Mutants of a nanobody designed against small nuclear ribonucleoprotein E

The starting design was a 117-residue nanobody (VHH), modelled with its CDRs and part of its framework lying across a helical segment and neighboring strands of eukaryotic small nuclear ribonucleoprotein E. All structures and outcomes below were predicted rather than measured, and real binding may differ.

Target sequence: MSSKVQRIMVQPITLIFRYLQQRSPVQIWLYEQLDTRIEGQIIGFDEFMNLVLDNAAEVNTKKGTRKEVGRILLKGDNITLIQSASGSMS

Starting nanobody: EVQLVESGGGLVQPGGSLTLSCAASGFTFSSNIMAWYRQAPGKKRELVAYIFRDGSTIYMKSVKGRFTISRDNAKNSVYLQMNSLRAEDTAVYYCAAIVYSEPKLYWGQGTLVTVSS

Predicted starting complex, target first:
């Protein structure tokens, strides 16, 4: 029978809280979308890692394009990695 | 239509205690995250405490062990118990709601806490 693939959260809640406190821009890697990143400022999150992002943009790293998307809810199930994006928001 | 109304601020001596309250309306309280922020004169507004839907909490480092955030979903209210107050805790304290369905962060008007001898 099919096995379930369990997504393992690689970022602890305390690290996300620190990004929220510092108002640091972040770059978010998406599950199964290797060429696309979401950049933005975290303004809220929940216990399931759903994020409210402000000043968000979709960045296509292969094409080198950027599309501003404003304020969005990013579902935690789509997040692979969150990291600092210092300088990449300019 | 979202309203957040803080109360409980005042003048208190160092080492003292205060309880802040925030009454919420205009959204489904139990479905959303609540927080307290504060802003001292001439400084940026900073996150103090965060309470999730299940009641679990996270605090800024300087208040952990002294402040306790809590929520009462039956009363649509969030509280901040502040103990062992210090002069650096002087600020306007704001209740905040993160309403995920919009999504948006909402603020109250604030309540002033002054810690002075």
């Amino acid at each position: 029978m099919s096995s379930k693939v369990q997504r393992i959260m690689v970022q602890p809640i305390t690290l996300i809280f620190r990004y929220l406190q510092q108002r640091s821009p972040v770059q978010i890697w998406l599950y199964e979308q290797l060429d696309t990143r979401i950049e933005g400022q975290i303004i809220g999150f929940d216990e399931f890692m759903n994020l409210v992002l402000d000043n968000a943009a979709e960045v296509n790293t292969k094409k080198g394009t950027r599309k501003e998307v404003g304020r969005i809810l990013l579902k935690g199930d789509n997040i692979t990695l969150i990291q600092s994006a210092s300088g990449s928001m300019s | 239509e979202v309203q957040l109304v803080e109360s409980g601020g005042g003048l208190v001596q160092p080492g003292g205690s205060l309880t802040l309250s925030c009454a919420a309306s205009g959204f489904t309280f139990s479905s959303n995250i609540m927080a307290w922020y504060r802003q001292a004169p001439g400084k940026k507004r900073e996150l103090v405490a965060y309470i999730f839907r299940d009641g679990s909490t996270i605090y800024m480092k300087s208040v952990k062990g002294r402040f306790t955030i809590s929520r009462d979903n039956a009363k649509n209210s969030v509280y901040l118990q502040m103990n062992s107050l210090r002069a650096e805790d002087t600020a306007v304290y704001y209740c905040a709601a993160i309403v995920y369905s919009e999504p948006k962060l909402y603020w109250g008007q604030g309540t002033l806490v002054t810690v002075s001898s």

Residues were numbered sequentially along each chain, not by an antibody scheme. Nanobody L47, Y50, F52 and I58 covered a hydrophobic patch formed by target I13, F17, L20 and F45. Nanobody R53 made salt bridges with target D46 and E47, while nanobody D54 lay close to the like-charged E47. CDR3 rested on the target strands, from I43 and G44 across to V52, I72 and L73. Each mutant of the nanobody was compared with its parent, the best design up to that point.

Mutant 1. Y100→I in CDR3 was computed to be favorable. The tyrosine had hydrogen-bonded to the backbone of target F45 and D46 and touched both residues, along with V52 and L73. Isoleucine gave up the hydrogen bonds and the V52 contact but kept the rest. A compact aliphatic side chain may have fitted this largely hydrophobic surface more easily, although the contacts alone did not explain the gain. The mutation was carried forward.

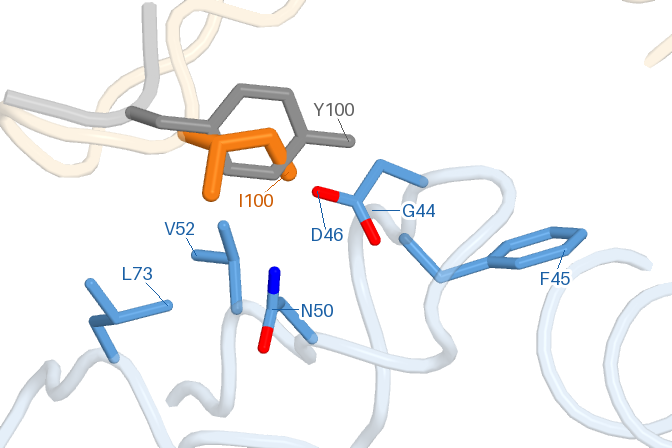
Y100→I near target F45, D46, V52 and L73, with the old side chain in gray, the new one in orange and target residues in blue. In every panel, a dashed line is a polar contact in that particular model; the text follows the consensus of the predictions, so the two can differ.

Mutant 2. With D54→S and I58→L in CDR2, the modelled interface improved. Serine replaced a negative charge beside target E47 and hydrogen-bonded to that residue. Leucine lay against target I13 and F17, as isoleucine had. Relief of charge repulsion was a plausible contributor, but the two mutations were not separated. Both entered the parent.

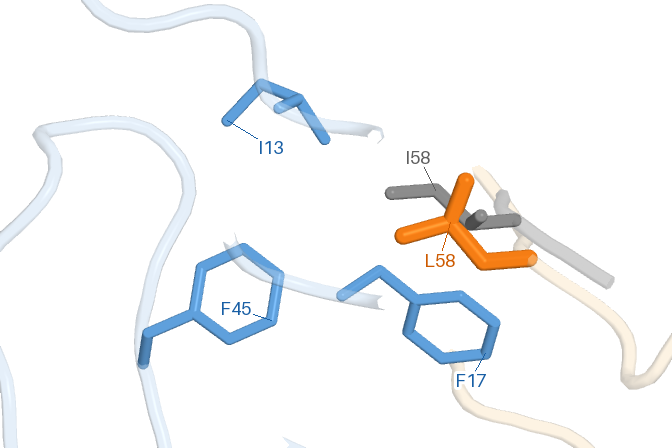
I58→L beside target I13, F17 and F45.

Mutant 3. S31→D and P103→A left predicted binding essentially unchanged. Position 31 in CDR1 made no consistent contact with either side chain. In CDR3, alanine retained target V52 and L73 but lost the proline's contacts with R71 and I72, suggesting that these mattered little. The parent was kept.

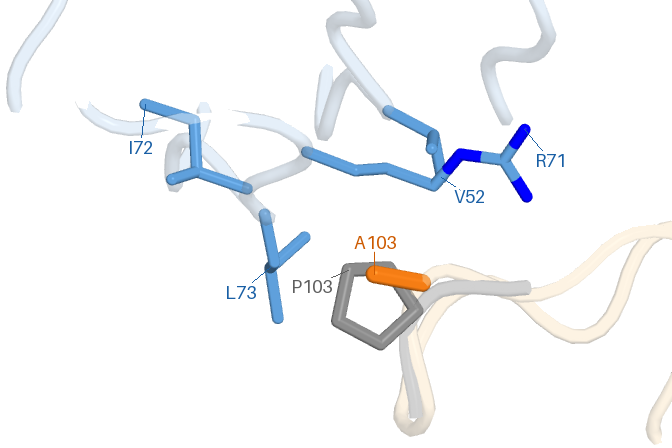
P103→A with target V52, R71, I72 and L73.

Mutant 4. K104→W in CDR3 was expected to hurt. Lysine and tryptophan each only grazed target R71, so the contacts did not account for the loss. A large aromatic ring may have been poorly suited to a position with so little target surface to cover. The lysine stayed.

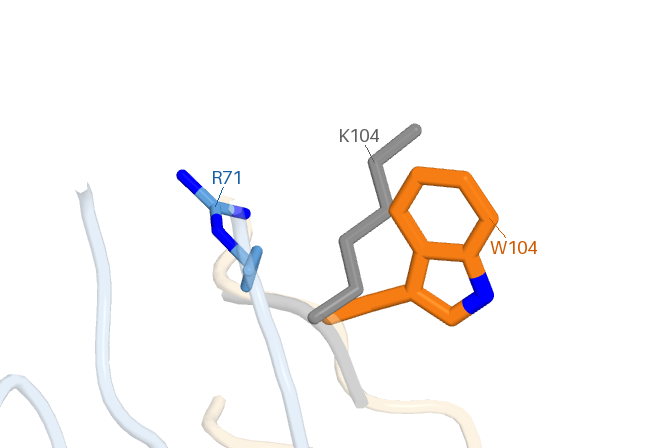
K104→W next to target R71.

Mutant 5. The pair I100→D and K104→Y was predicted to be severely damaging. In the parent, I100 had leaned on target F45 and K104 had brushed target R71, but the mutant could not be placed reliably on the target. A carboxylate is costly to bury against an aromatic ring, which offered one explanation, although the tyrosine may also have contributed. Neither mutation was retained.

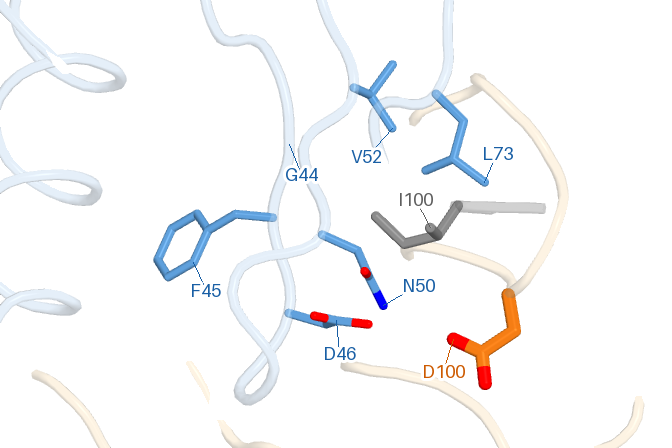
I100→D among target F45, D46, V52 and L73.

Mutant 6. Predicted binding was greatly reduced by Y50→R, I98→L and I100→L, and the parent stood. Y50 had contacted target F17, L20 and F45 and hydrogen-bonded to the F45 backbone. I98 had skimmed target G44, and I100 had met target F45. The mutant's placement was too uncertain to assign new contacts. Putting a charge into the hydrophobic patch was the most drastic change chemically, but its share of the loss was unknown.

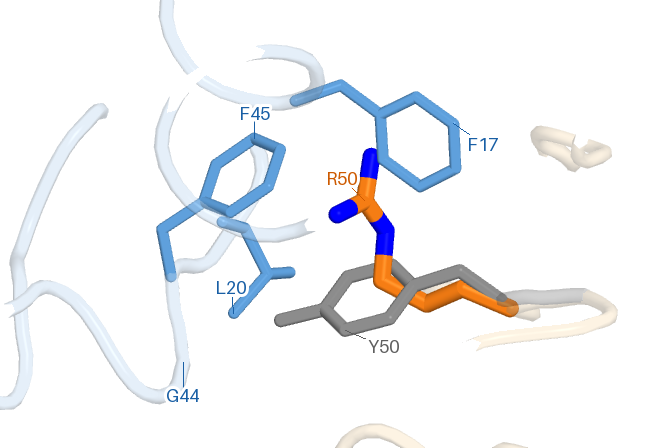
Y50→R, overlaid on the parent's pose, with target F17, L20, G44 and F45.

Mutant 7. Together, F52→L, S54→M and L58→I were computed to be unfavorable. L52 kept target D46 and E47 but lost F45, which I58 now reached in addition to target I13 and F17. Methionine kept a backbone hydrogen bond to target E47 but lost the serine's side-chain bond, while nanobody R53 gained a backbone bond there. The losses apparently outweighed the gains, and the set was dropped.

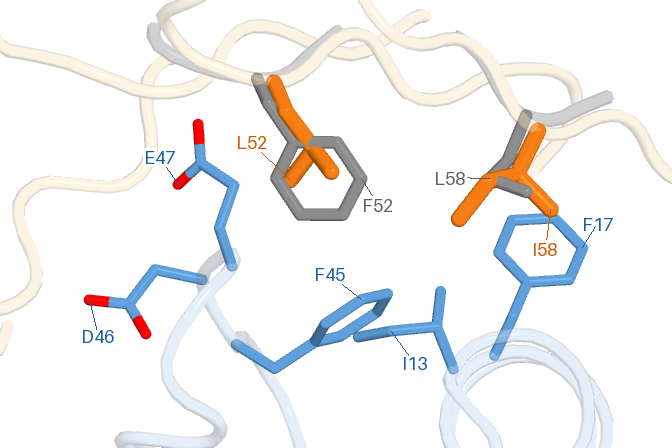
F52→L and L58→I with target I13, F17, F45, D46 and E47.

Mutant 8. After I100→Y and L105→F, the modelled interface deteriorated sharply. The restored tyrosine contacted target L73 instead of F45, without its original hydrogen bonds. Leucine 105 had sat against target I43, whereas phenylalanine only skirted I43 and R71, and nanobody P103 lost target I72. The two aromatic rings may have kept CDR3 from settling on the strands. The parent was unchanged.

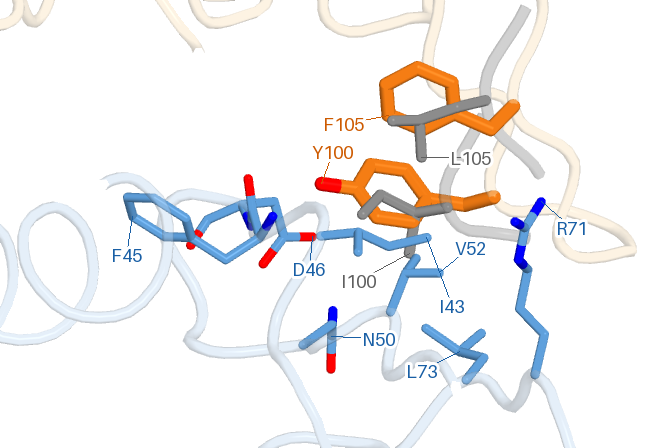
I100→Y and L105→F near target I43, F45, R71 and L73.

Mutant 9. P103→A combined with K104→R was predicted to be tolerated, with no clear advantage, and was not adopted. Alanine held target V52, I72 and L73 and lost only R71, while arginine lacked even the lysine's faint contact with target R71. As in mutant 3, a small nonpolar residue seemed sufficient at position 103.

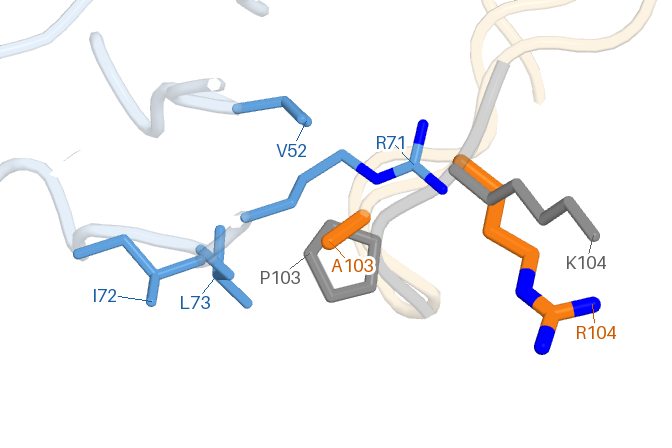
P103→A and K104→R beside target V52, R71, I72 and L73.

Mutant 10. I33→P, F52→L and L105→R were jointly predicted to be advantageous. In CDR1, proline exchanged contact with target D46 for a light touch on F45. L52 preserved contact with target F45, D46 and E47, and R105 with target I43. Elsewhere, nanobody R53 settled against target E47, L58 reached target T14, and P103 gained a backbone hydrogen bond to target R71. The benefit may therefore have come from a small shift across the interface, and no single mutation could be credited. All three were carried forward.

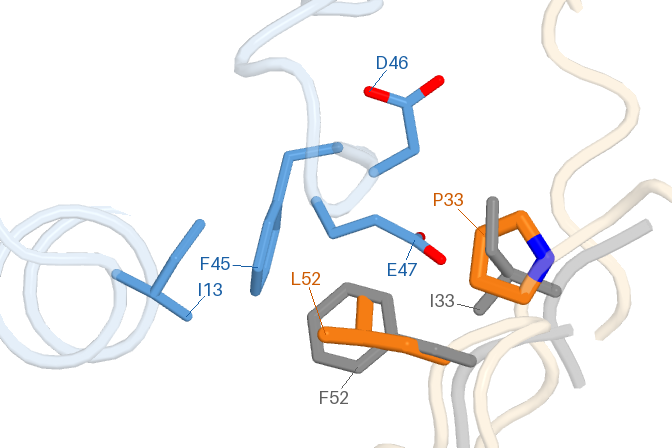
F52→L and I33→P with target I13, F45, D46 and E47.

Mutant 11. S54→K was computed to be about neutral, and serine was kept. Lysine lost the backbone hydrogen bond to target E47 and found no stable contact, while nanobody R53 gained a salt bridge to that glutamate. Either these changes offset each other or the bond from position 54 was worth little.

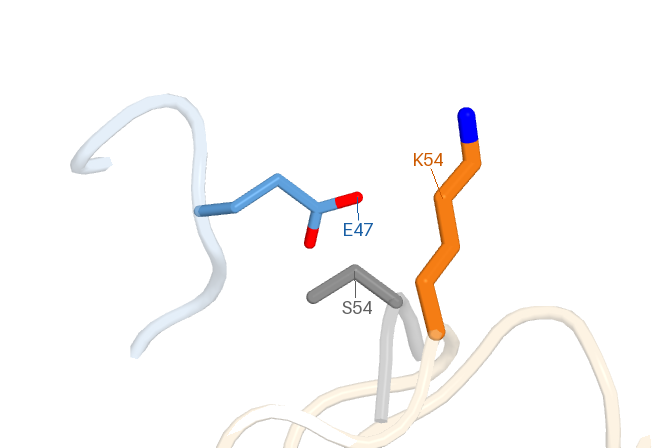
S54→K near target E47.

Mutant 12. Y50→S reduced predicted binding and was not retained. Serine still touched target F17 but lost L20, F45 and the hydrogen bond to the F45 backbone. A new bond from nanobody R105 to the backbone of target I43 did not compensate. Tyrosine probably suited this site because its ring covered the hydrophobic patch while its hydroxyl reached the strand backbone.

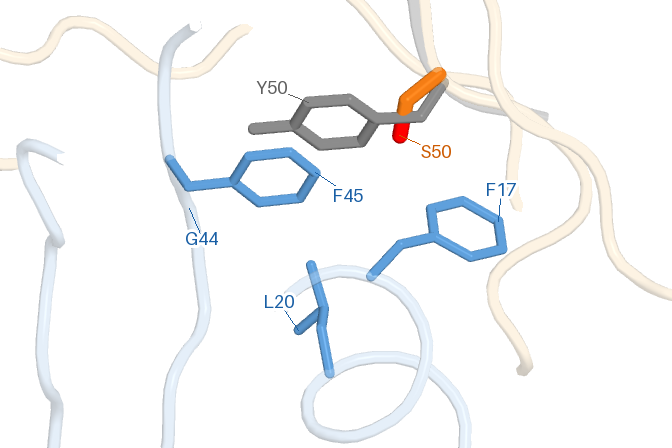
Y50→S with target F17, L20, G44 and F45.

Mutant 13. Y50→F, S54→K and R105→M were expected to hurt substantially. Phenylalanine, lacking the hydroxyl, lost the bond to target F45 as well as contact with L20. K54 kept the backbone bond to target E47, and M105 remained on target I43. Nanobody R53 no longer lay against target E47, P103 lost its bond to target R71, and K104 moved its charge away from that arginine. Because S54→K alone had been neutral, the other mutations were the likelier causes. The set was discarded.

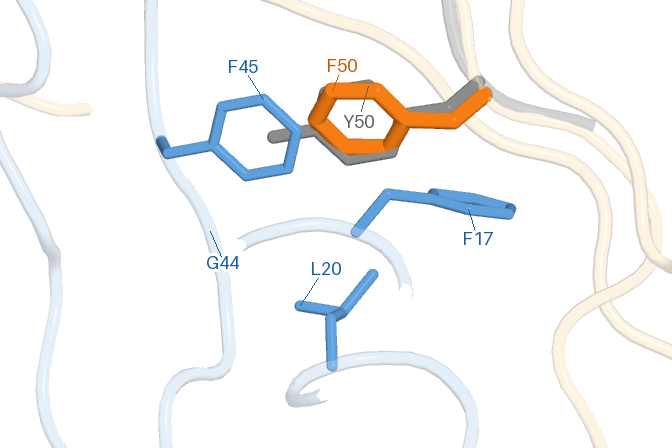
Y50→F beside target F17, L20, G44 and F45.

Mutant 14. The combination of P33→M, R53→Y and I98→N was computed to be strongly unfavorable. Methionine made fuller contact than proline, meeting target F45 and D46, and tyrosine stayed on target E47 without the arginine's complementary charge. Asparagine only grazed target I43 and G44, where isoleucine had rested on G44, and nanobody P103 lost target I72 and L73. A loosened CDR3 and the missing positive charge were both possible causes. The parent was kept.

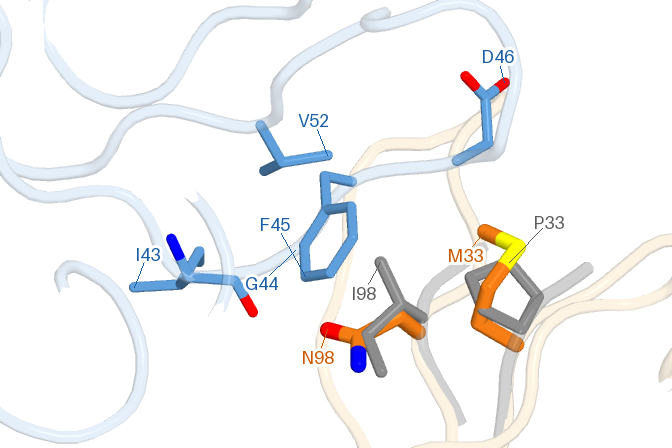
I98→N and P33→M among target I43, G44, F45, D46 and V52.

Mutant 15. With Y50→F and L52→I, the modelled interface deteriorated markedly, and neither was adopted. F50 kept the tyrosine's hydrophobic partners but not its hydrogen bond. The β-branched I52 retained target E47 and lost F45 and D46. Nanobody S54 and L58 also lost target E47 and T14, respectively. An R53 salt bridge to target E47 and new CDR3 contacts with target V52 and L73 did not make up for this. Both mutations reduced contact with target F45, which suggested that it was an important anchor.

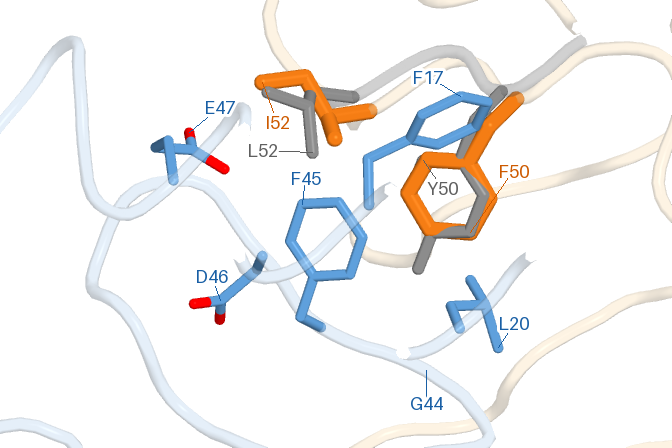
Y50→F and L52→I with target F17, L20, F45, D46 and E47.

Mutant 16. L52→R, P103→L and R105→L were predicted to be highly damaging and were not kept. R52 traded target D46 for I13, bringing a charged side chain toward the hydrophobic patch. L103 kept the proline's contacts and also pressed against target R71, but L105 left target I43 and I100 left target F45. Nanobody R53 and S54 added contacts with target E47. Charge burial or displacement of CDR3 may have been responsible, although leucine 105 had reached target I43 in earlier parents.

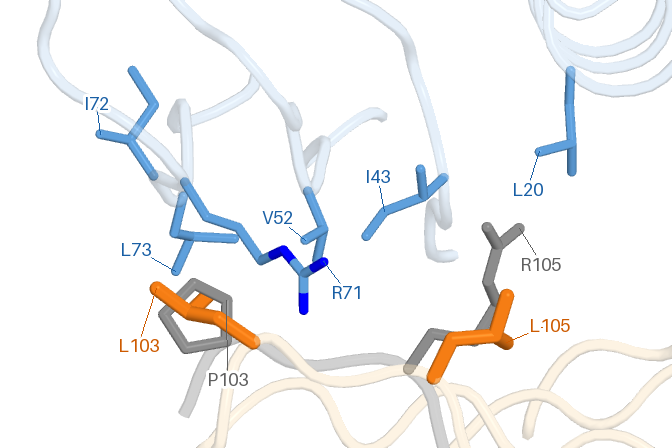
P103→L and R105→L near target I43, V52, R71, I72 and L73.

The best design overall was mutant 10, which carried I33→P, F52→L, D54→S, I58→L, Y100→I and L105→R. Its predicted binding was greatly improved over the start, and its interface was modelled with confidence.

Final nanobody: EVQLVESGGGLVQPGGSLTLSCAASGFTFSSNPMAWYRQAPGKKRELVAYILRSGSTLYMKSVKGRFTISRDNAKNSVYLQMNSLRAEDTAVYYCAAIVISEPKRYWGQGTLVTVSS

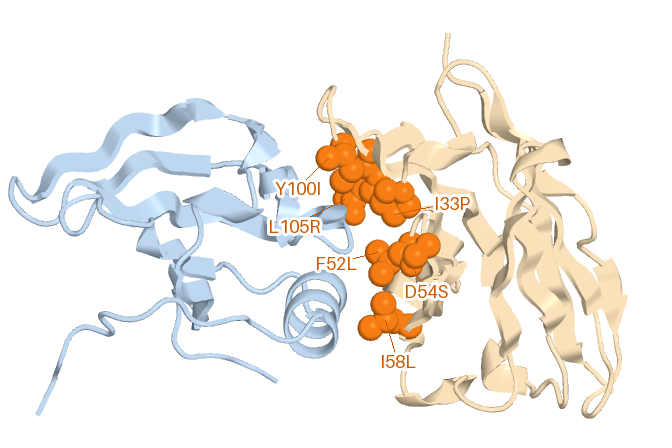
The final complex, with the target in pale blue, the nanobody in pale orange and side chains that differ from the start as orange spheres.

The predictions favored a binder centered on target F45 and the adjoining helical residues I13, F17 and L20. Tyrosine at nanobody position 50 had the clearest support, supplying both a ring and a hydrogen bond to the target backbone, with leucines at 47, 52 and 58 around it. Beside target E47, the favored designs kept R53 and had no acid at position 54, where serine and lysine performed alike.

Along the target strands, the predictions favored isoleucine at nanobody position 100 and accepted proline or alanine at 103. The better designs also kept I98, with leucine or arginine at 105 reaching target I43. The predictions argued against serine at 50 and tryptophan at 104. With less certainty, because the mutations came in combination, they also disfavored phenylalanine at 50, charge at 50, 52 or 100, a polar residue at 98, greater bulk at 103 and an aromatic ring at 105.